User: The site on NatA, an ABC transporter ATP-binding protein from Actinomycetes, sets oily and aromatic side chains among several arginines. A binder must cover grease and answer positive charge at once. How does this 67-residue, three-helix minibinder try to do it?
Target sequence: MTVSSQGLEARGLVREFTTKDGSVRRAVDDVTLVVRPGELVSVLGPNGAGKTTTVKMLTGLLLPTAGQVLIDGHDVVRDRRRAALACGFSLGGDTGLYPRLTAAQNLEFFGLMYGLRGSRLAGRTRELLAEVDLADRSGDLVGSFSRGMKQRLHLARALLHEPSVLILDEPSAGLDPQSAATMRALVARLTGEGRSILLTTHDMREAEELSRRIVLMKDGRVHVESTAGELRLNAANRLGHVVNAVFSAAEAPEGVRDCPGALRVERDGSAVTLRVTDGAAAVQWLLAAFPGQTTSVAVTPPTLEEVFLDMVAAS
Starting binder: DEEYEEAVEIFKEALKLLMKWYLEILKNAKDEEEFIEIIKELLEGLEEMLHIFLILMGDDDDEEEER

Predicted complex (target, then binder):
Amino acid sequence: MTVSSQGLEARGLVREFTTKDGSVRRAVDDVTLVVRPGELVSVLGPNGAGKTTTVKMLTGLLLPTAGQVLIDGHDVVRDRRRAALACGFSLGGDTGLYPRLTAAQNLEFFGLMYGLRGSRLAGRTRELLAEVDLADRSGDLVGSFSRGMKQRLHLARALLHEPSVLILDEPSAGLDPQSAATMRALVARLTGEGRSILLTTHDMREAEELSRRIVLMKDGRVHVESTAGELRLNAANRLGHVVNAVFSAAEAPEGVRDCPGALRVERDGSAVTLRVTDGAAAVQWLLAAFPGQTTSVAVTPPTLEEVFLDMVAAS
Amino acid sequence: DEEYEEAVEIFKEALKLLMKWYLEILKNAKDEEEFIEIIKELLEGLEEMLHIFLILMGDDDDEEEER
Repeated sequence: MTVSSQGLEARGLVREFTTKDGSVRRAVDDVTLVVRPGELVSVLGPNGAGKTTTVKMLTGLLLPTAGQVLIDGHDVVRDRRRAALACGFSLGGDTGLYPRLTAAQNLEFFGLMYGLRGSRLAGRTRELLAEVDLADRSGDLVGSFSRGMKQRLHLARALLHEPSVLILDEPSAGLDPQSAATMRALVARLTGEGRSILLTTHDMREAEELSRRIVLMKDGRVHVESTAGELRLNAANRLGHVVNAVFSAAEAPEGVRDCPGALRVERDGSAVTLRVTDGAAAVQWLLAAFPGQTTSVAVTPPTLEEVFLDMVAAS
Repeated sequence: DEEYEEAVEIFKEALKLLMKWYLEILKNAKDEEEFIEIIKELLEGLEEMLHIFLILMGDDDDEEEER
């Protein structure tokens, strides 16, 4: 039974590297974040934003230059063993599994490394294979697994020692849509069981689906931390709402460019995308200006992807 | 100390199991090229095993090198 009392906490993390010419580069520059018990937090950012370096410090694989990491209240540097036992992680890639061993043998080996033995090891192995939907594949060589099956086995391995905190680096990267959806459902279930999860992703839909709080990193710092809903609503004040209309004609009327309050107008055949300050007013105008000519109209706040691109550009 | 001795015993037991499986795999290698490939894979996997071992030992000496 895993009960998280404190989750994950990073306090003022700094990581510096000395380059070949002797200069110092700060890859992570004063990062503070918290993942509460039972919470999933997604970390977003462009390549080079410091995501991977931050994750390595959170897991204890990389020593911080400054700052502190607590996993379930245990300092990753000063109480390494307890912190490591409270944390499971999957840092991506195809390495770390034995392709010439079966799925069961891989979990048996790593479970033994965590001190599981005998019937407990056998039972835990079977339980985890079922949990990640690989029970029917327990005797299959990992080398024959699809990328999605390998990722689920990596997650099973990370769960062997019953951690209260999970750190997942790009858990759905490179997966087909069905496999990615399966992985997201699994991660959501693990969160629902009370674990604290921090994951990195470049998939905005994944971040919005899985997490209530999103951390956007840029230039080694936390640029913004908020809910997806708040990010989208705050961006609507700057970016406006999006109105998508489809016209019955093959091409949308050019007159849609005259929409009052339009910040941006894009026409693509029969479809129009308007960015407007007042979505309701824009819809009313469209229907009045082009009566009987639309087949559908929808109003949405900016997408999380649009918010992300705007925040990156506004530096 | 007692945590170190326990970690070493775990490491030995895990290594014995891994070698048991890999000796059988090597026995079934088809040719020299495959045999060498299997050895390379085994050696690469030992790096991960060592990593887990070092984490579980909880060596305080590494924590004091910050100066």

Reply: Its first helix lays I10, A14, L17, L18 and W21 along the target's L112, M113, F109 and L101. On the second helix, E34, E37 and E41 form salt bridges with target R100, E48 pairs with R157, and I52 and L56 cover oily residues around Y114. All of this is computed: structures and outcomes come from models, not measurements, so read every binding effect as a prediction.

User: First trial: do W21->R and E63->D together give NatA a stronger partner than the incumbent, here the starting design?

Reply: No, a weaker one is predicted, and the incumbent stays. Binder W21 sits against target L101, Q105 and F109, while E63 on the third helix only grazes R80. With both changed, the model settles on no dependable placement. Perhaps a charged R21 suits that oily, aromatic patch poorly, but the pair was tried together.

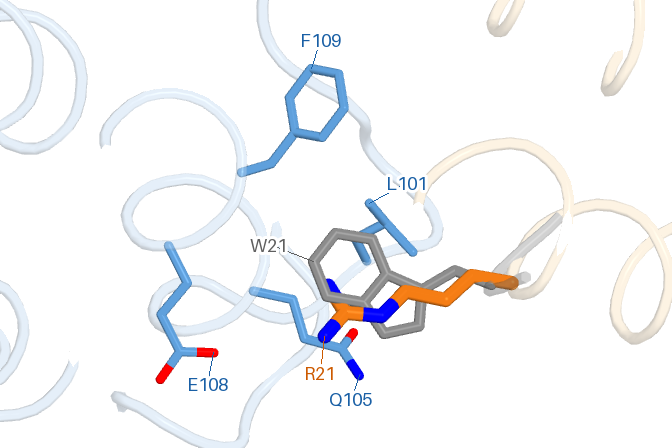
W21->R, with the old side chain gray, the new one orange and target L101, Q105, E108 and F109 blue. The close-ups each come from a single predicted structure, whose polar contacts are dashed; a bond that most other predictions lack is treated as absent in the text.

User: Next trial, on the same incumbent: do Y22->E and E48->D improve, impair or maintain binding?

Reply: Likely impair, by the prediction; the incumbent stays. Y22, on helix 1, rests on target Y98 and L101. E48, on helix 2, touches G96 and forms a salt bridge with R157. Neither replacement gets a reliable placement. D48 keeps the charge on a shorter side chain, whereas E22 puts a charge where an aromatic ring had been, which may be the costlier change.

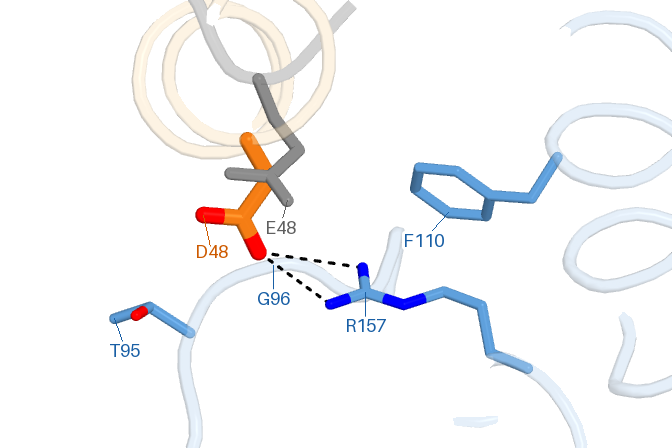
E48->D near target T95, G96, F110 and R157.

User: What do E41->K and L56->E do to the interaction?

Reply: They are predicted to loosen it, so neither is kept. On helix 2, E41 packs on target R100 and forms a salt bridge with it. L56 covers L85 and Y114, and its backbone hydrogen-bonds to R81. The modelled placement is lost with both changed. One plausible reason is that K41 would set positive charge against positive charge at R100.

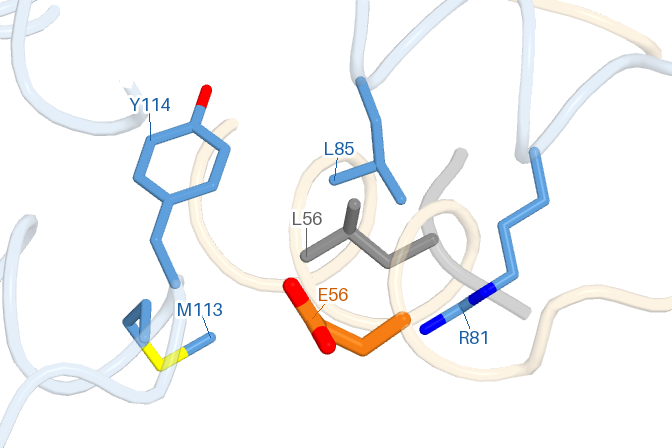
L56->E near target R81, L85, M113 and Y114.

User: Does a four-part trial, A14->L, I25->L, L56->M and E63->R, make a stronger partner than the incumbent?

Reply: No, a weaker one is expected, and the incumbent stands. A14 fits against target F109, L112 and M113, I25 against R100, and L56 against L85 and Y114; E63 lies at the edge by R80. Again no trustworthy pose emerges. Three of the four substitutions stay oily, so the contacts don't single out a cause.

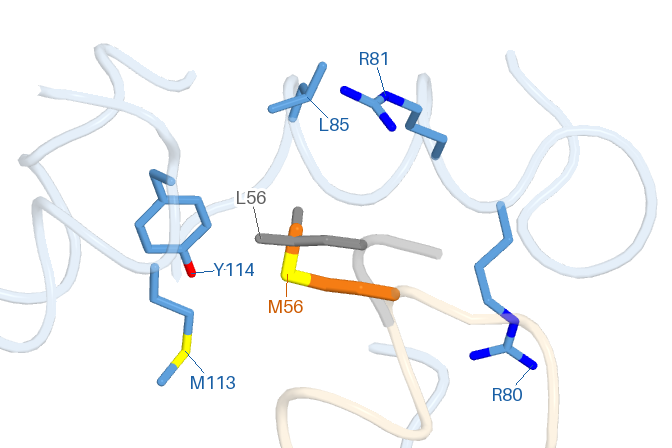
L56->M near target R80, R81, L85, M113 and Y114.

User: Estimate I10->N with W21->I: improved, impaired or maintained?

Reply: Likely maintained: the prediction is about level, so the incumbent is not replaced. I10 packs on target M113; N10 still does, and adds a hydrogen bond to R117. I21 keeps L101 and Q105 but gives up F109. Nearby, binder E13 loses its salt bridge with R117. The gains and losses may roughly cancel.

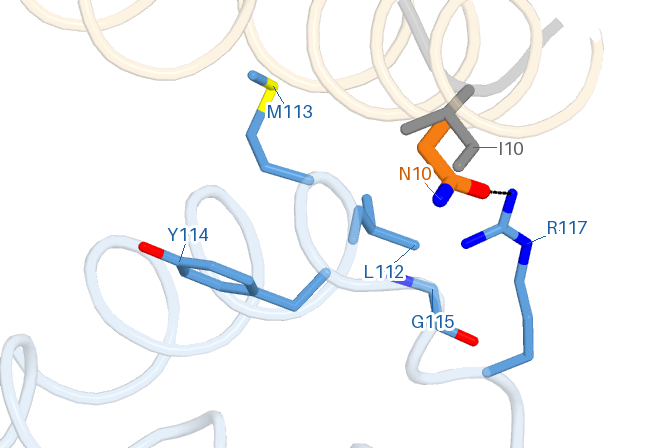
I10->N near target L112, M113, Y114, G115 and R117.

User: And what do W21->L and E63->F do to the interaction?

Reply: They loosen it, according to the prediction, and the incumbent stays. W21's contacts with target L101, Q105 and F109 have no dependable successor, nor does E63's light touch on R80. Lost bulk at 21 is not a sufficient explanation, since I21 held level in another pairing. The contacts leave this one open.

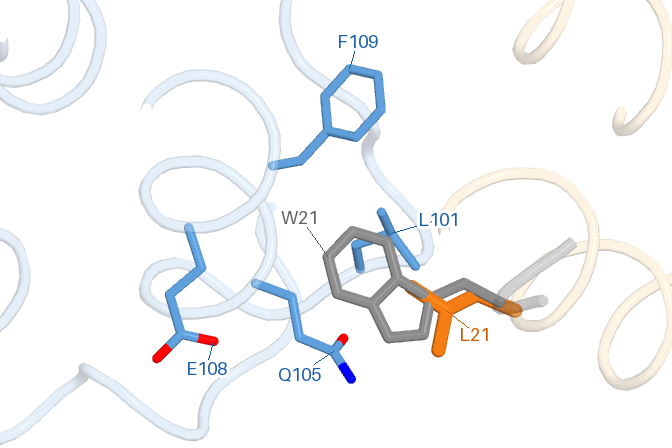
W21->L near target L101, Q105, E108 and F109.

User: Do A14->I and I38->R give the target a stronger partner?

Reply: No, a much weaker one is predicted; the incumbent stays. A14 is a small residue facing target F109, L112 and M113, and I38, on helix 2, packs on R100. With both changed, the model loses its confident placement. R38 would bring a second positive charge to R100, a likely problem, though I14 may contribute too.

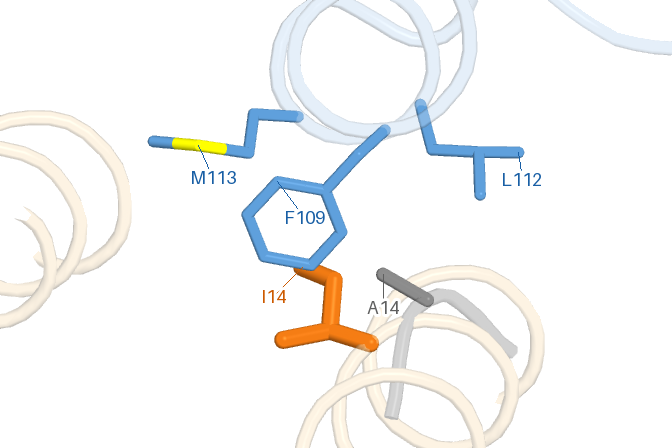
A14->I near target F109, L112 and M113.

User: Would I55->L and G58->T improve, impair or maintain binding?

Reply: Likely maintain it; the computed result is about level, and the incumbent stays. I55, late in helix 2, packs on target A84, while L55 shifts to G60, L61 and F89. In the loop beyond, T58 merely skims R80 and R81, as G58 did. One oily side chain has found other neighbors, which may be why little changes.

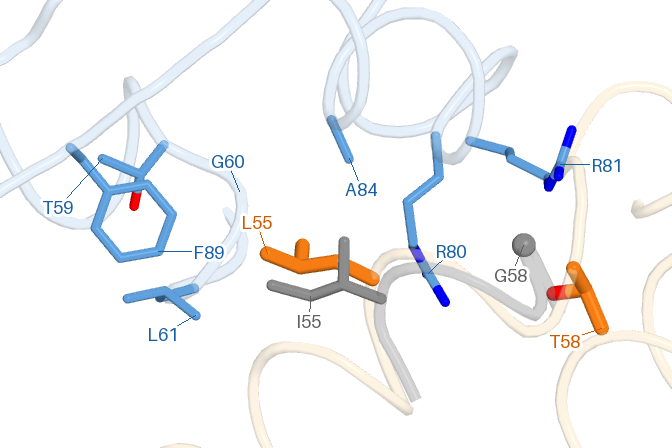
I55->L and G58->T near target T59, G60, L61, R80, R81, A84 and F89.

User: What about H51->N and D59->N?

Reply: Nothing notable is predicted; the interaction holds and the incumbent stays. N51 still packs on target L61, as H51 did, while N59 drops a faint touch on R80. Elsewhere, I55 gains L61 and F89, but the backbone hydrogen bond from L56 to R81 goes, as do contacts of E13 and A14 with L112. These shifts may offset one another.

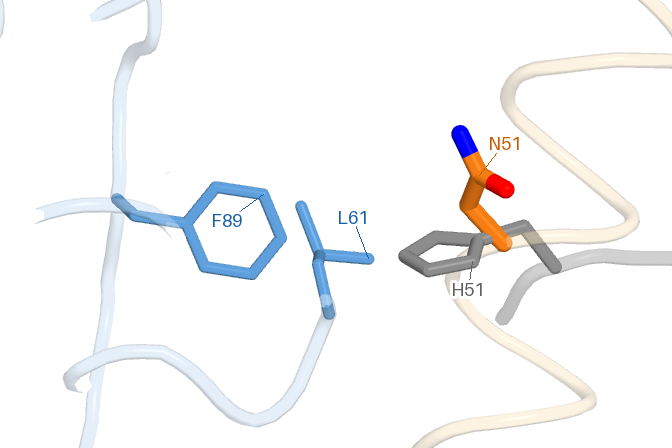
H51->N near target L61 and F89.

User: Does I10->N with I52->L make a stronger partner than the incumbent?

Reply: Yes, a stronger partner is predicted, and both substitutions are carried forward. N10 again packs on target M113 and hydrogen-bonds to R117. L52, on helix 2, keeps I52's contacts with M113 and Y114 but releases F110. E3 and F11 gain contacts with R81 and M113, while E13 loses its salt bridge with R117. N10's polar link may help, but N10 beside I21 was only level, so the credit can't be assigned to one change.

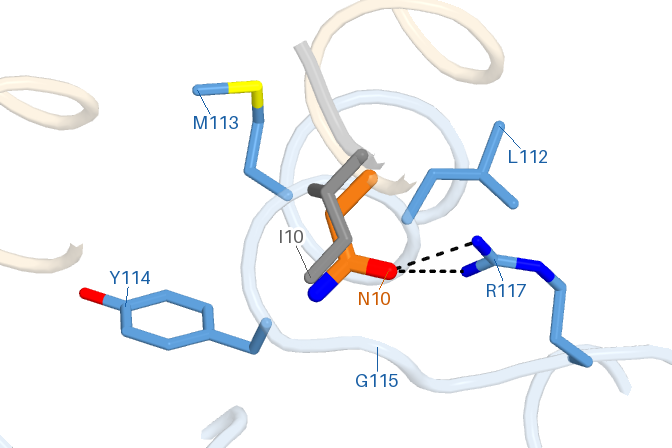
I10->N near target L112, M113, Y114, G115 and R117.

User: From that new incumbent, do N10->L and E48->M improve, impair or maintain binding?

Reply: Likely impair, and by a large margin in the prediction; N10 and E48 stay. L10 loses M113 and the hydrogen bond to target R117, packing on G115 instead. M48 packs on F110 but gives up E48's hydrogen bond to the backbone of G96. E13 regains its salt bridge with R117, evidently not enough. The lost polar contacts are a reasonable suspect.

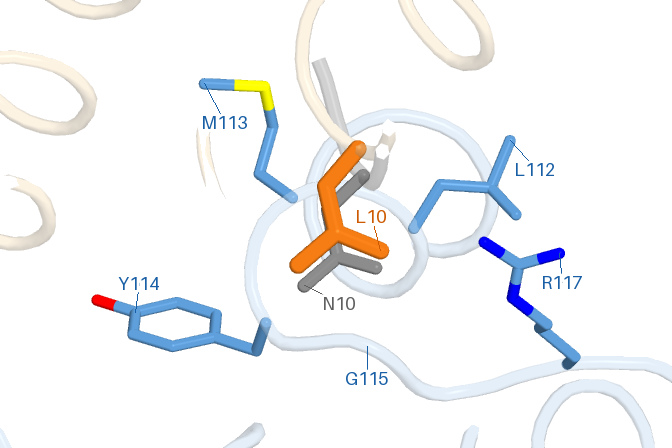
N10->L near target L112, M113, Y114, G115 and R117.

User: What do E6->K and E41->D do?

Reply: Nothing notable, by the prediction; the interaction holds and the incumbent stays. K6 loses E6's salt bridge with target R81. D41 still packs on R100 and keeps its salt bridge, though E34 loses its own with that arginine. Position 41 probably tolerates the swap because the negative charge remains.

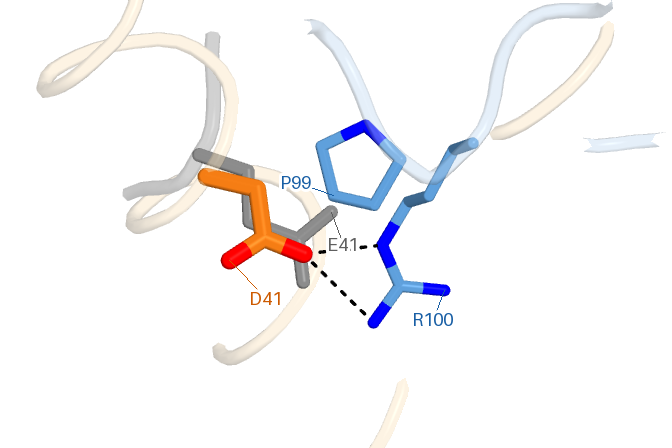
E41->D near target P99 and R100.

User: Do D60->K and R67->N give a stronger partner?

Reply: No, an equivalent one is expected, and neither is adopted. D60, in a loop, lies loosely near target V77, R78, D79 and R80; K60 is loosely near R80 alone. R67, at the tail, grazes F17, and N67 has no lasting contact. Neither residue had much of a hold to lose.

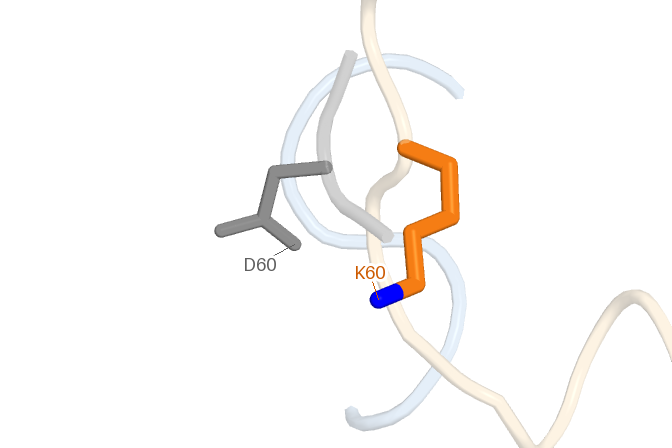
D60->K, with the old binder laid onto the new pose and no target residue close enough to be drawn.

User: Estimate E41->D together with G45->L.

Reply: Likely improves binding, so D41 and L45 join the incumbent. D41 keeps the salt bridge with target R100. G45 offered only a backbone hydrogen bond to Y98, whereas L45 packs on Y98 and F109. W21 gains F109, and E48 gains F110 and a hydrogen bond to Y98, while L18 and Y22 let go of Y98. The added oily side chain at 45 plausibly helps; D41 with E6->K was only level.

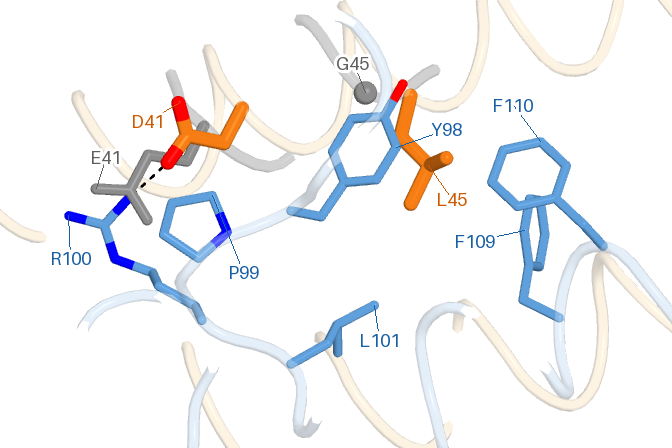
E41->D and G45->L near target Y98, P99, R100, L101, F109 and F110.

User: What do W21->Y, I25->L, D60->K and R67->N do to this incumbent?

Reply: They tighten the interaction, by the prediction, and all four are carried forward. Y21 keeps W21's contacts with target L101, Q105 and F109 and adds a hydrogen bond to E108. L25 packs on R100 as I25 did, and positions 60 and 67 have no steady contact before or after. L17 gains E108 and F109. Y21, both aromatic and polar, is the likeliest contributor, though no trial isolates it.

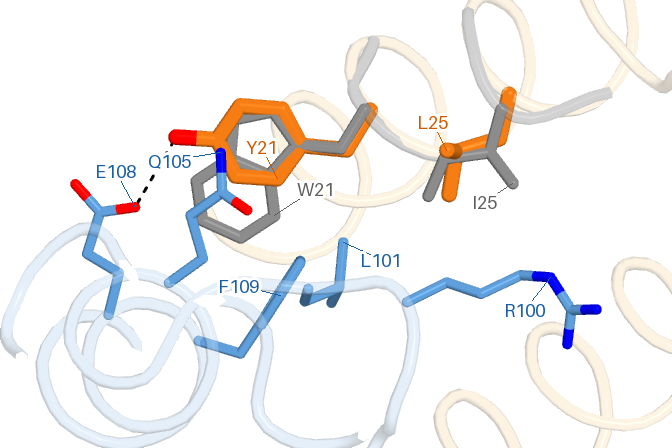
W21->Y and I25->L near target R100, L101, Q105, E108 and F109.

User: Do E3->W, E6->G, E13->D and Y22->L make a stronger partner still?

Reply: No, a weaker one is predicted, and the incumbent stays. W3 packs on target R81 and L85 but gives up E3's salt bridge with R81. D13 gains one with R117, L22 slips off L101, and G6, like E6, makes no steady contact. N10 and E48 also lose hydrogen bonds, to the backbone of M113 and to Y98. Those losses may outweigh the gains, but four changes came together.

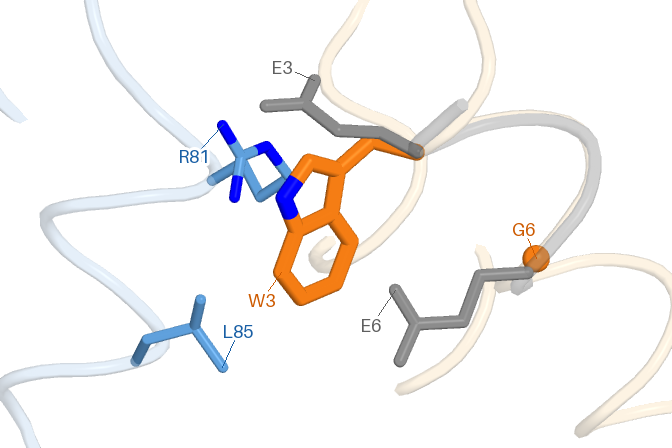
E3->W and E6->G near target R81 and L85.

User: Which design is the overall best, then?

Reply: The incumbent that entered that last trial, predicted to be far better than the start. It carries I10->N, W21->Y, I25->L, E41->D, G45->L, I52->L, D60->K and R67->N.
Final binder: DEEYEEAVENFKEALKLLMKYYLELLKNAKDEEEFIEIIKDLLELLEEMLHLFLILMGDKDDEEEEN

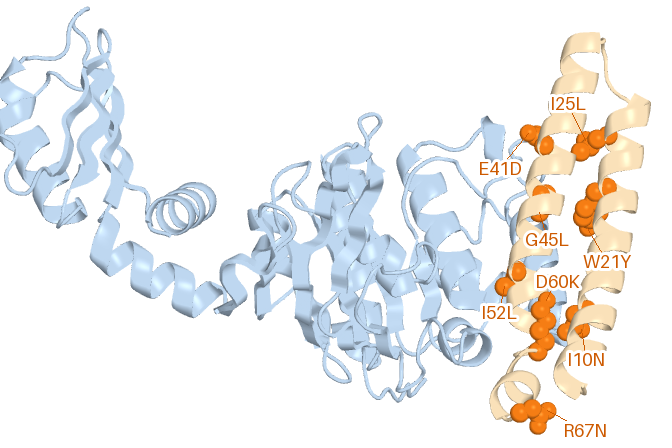
The whole final complex, target pale blue and binder pale orange, with side chains that differ from the start as orange spheres.

User: What does this target want from a binder?

Reply: The predictions favor an oily, partly aromatic face with polar groups at set points.

On helix 1, position 21 suits an aromatic, best seen as Y21; R21 and L21 came with weaker designs, I21 with a level one. Y22 looks worth keeping, since E22 and L22 both appeared in weaker sets. Position 14 seems to want small alanine, as L14 and I14 also came with losses. N10 can reach R117 and the backbone of M113, and returning to an oily residue there, alongside E48->M, went with a large loss.

On helix 2, leucines at 45, 52 and 56 cover Y98, F109, M113, L85 and Y114. Keep E48, since D48 and M48 both came in weaker pairs. Near R100, keep acids at 34, 37 and 41, where D or E serves, and an oily residue at 38.

Avoid positive charge facing R100, and charge within the oily patch. Positions 6, 51, 55 and 58 to 60 look more forgiving. Most substitutions were tested in company, so these are leanings, not rules.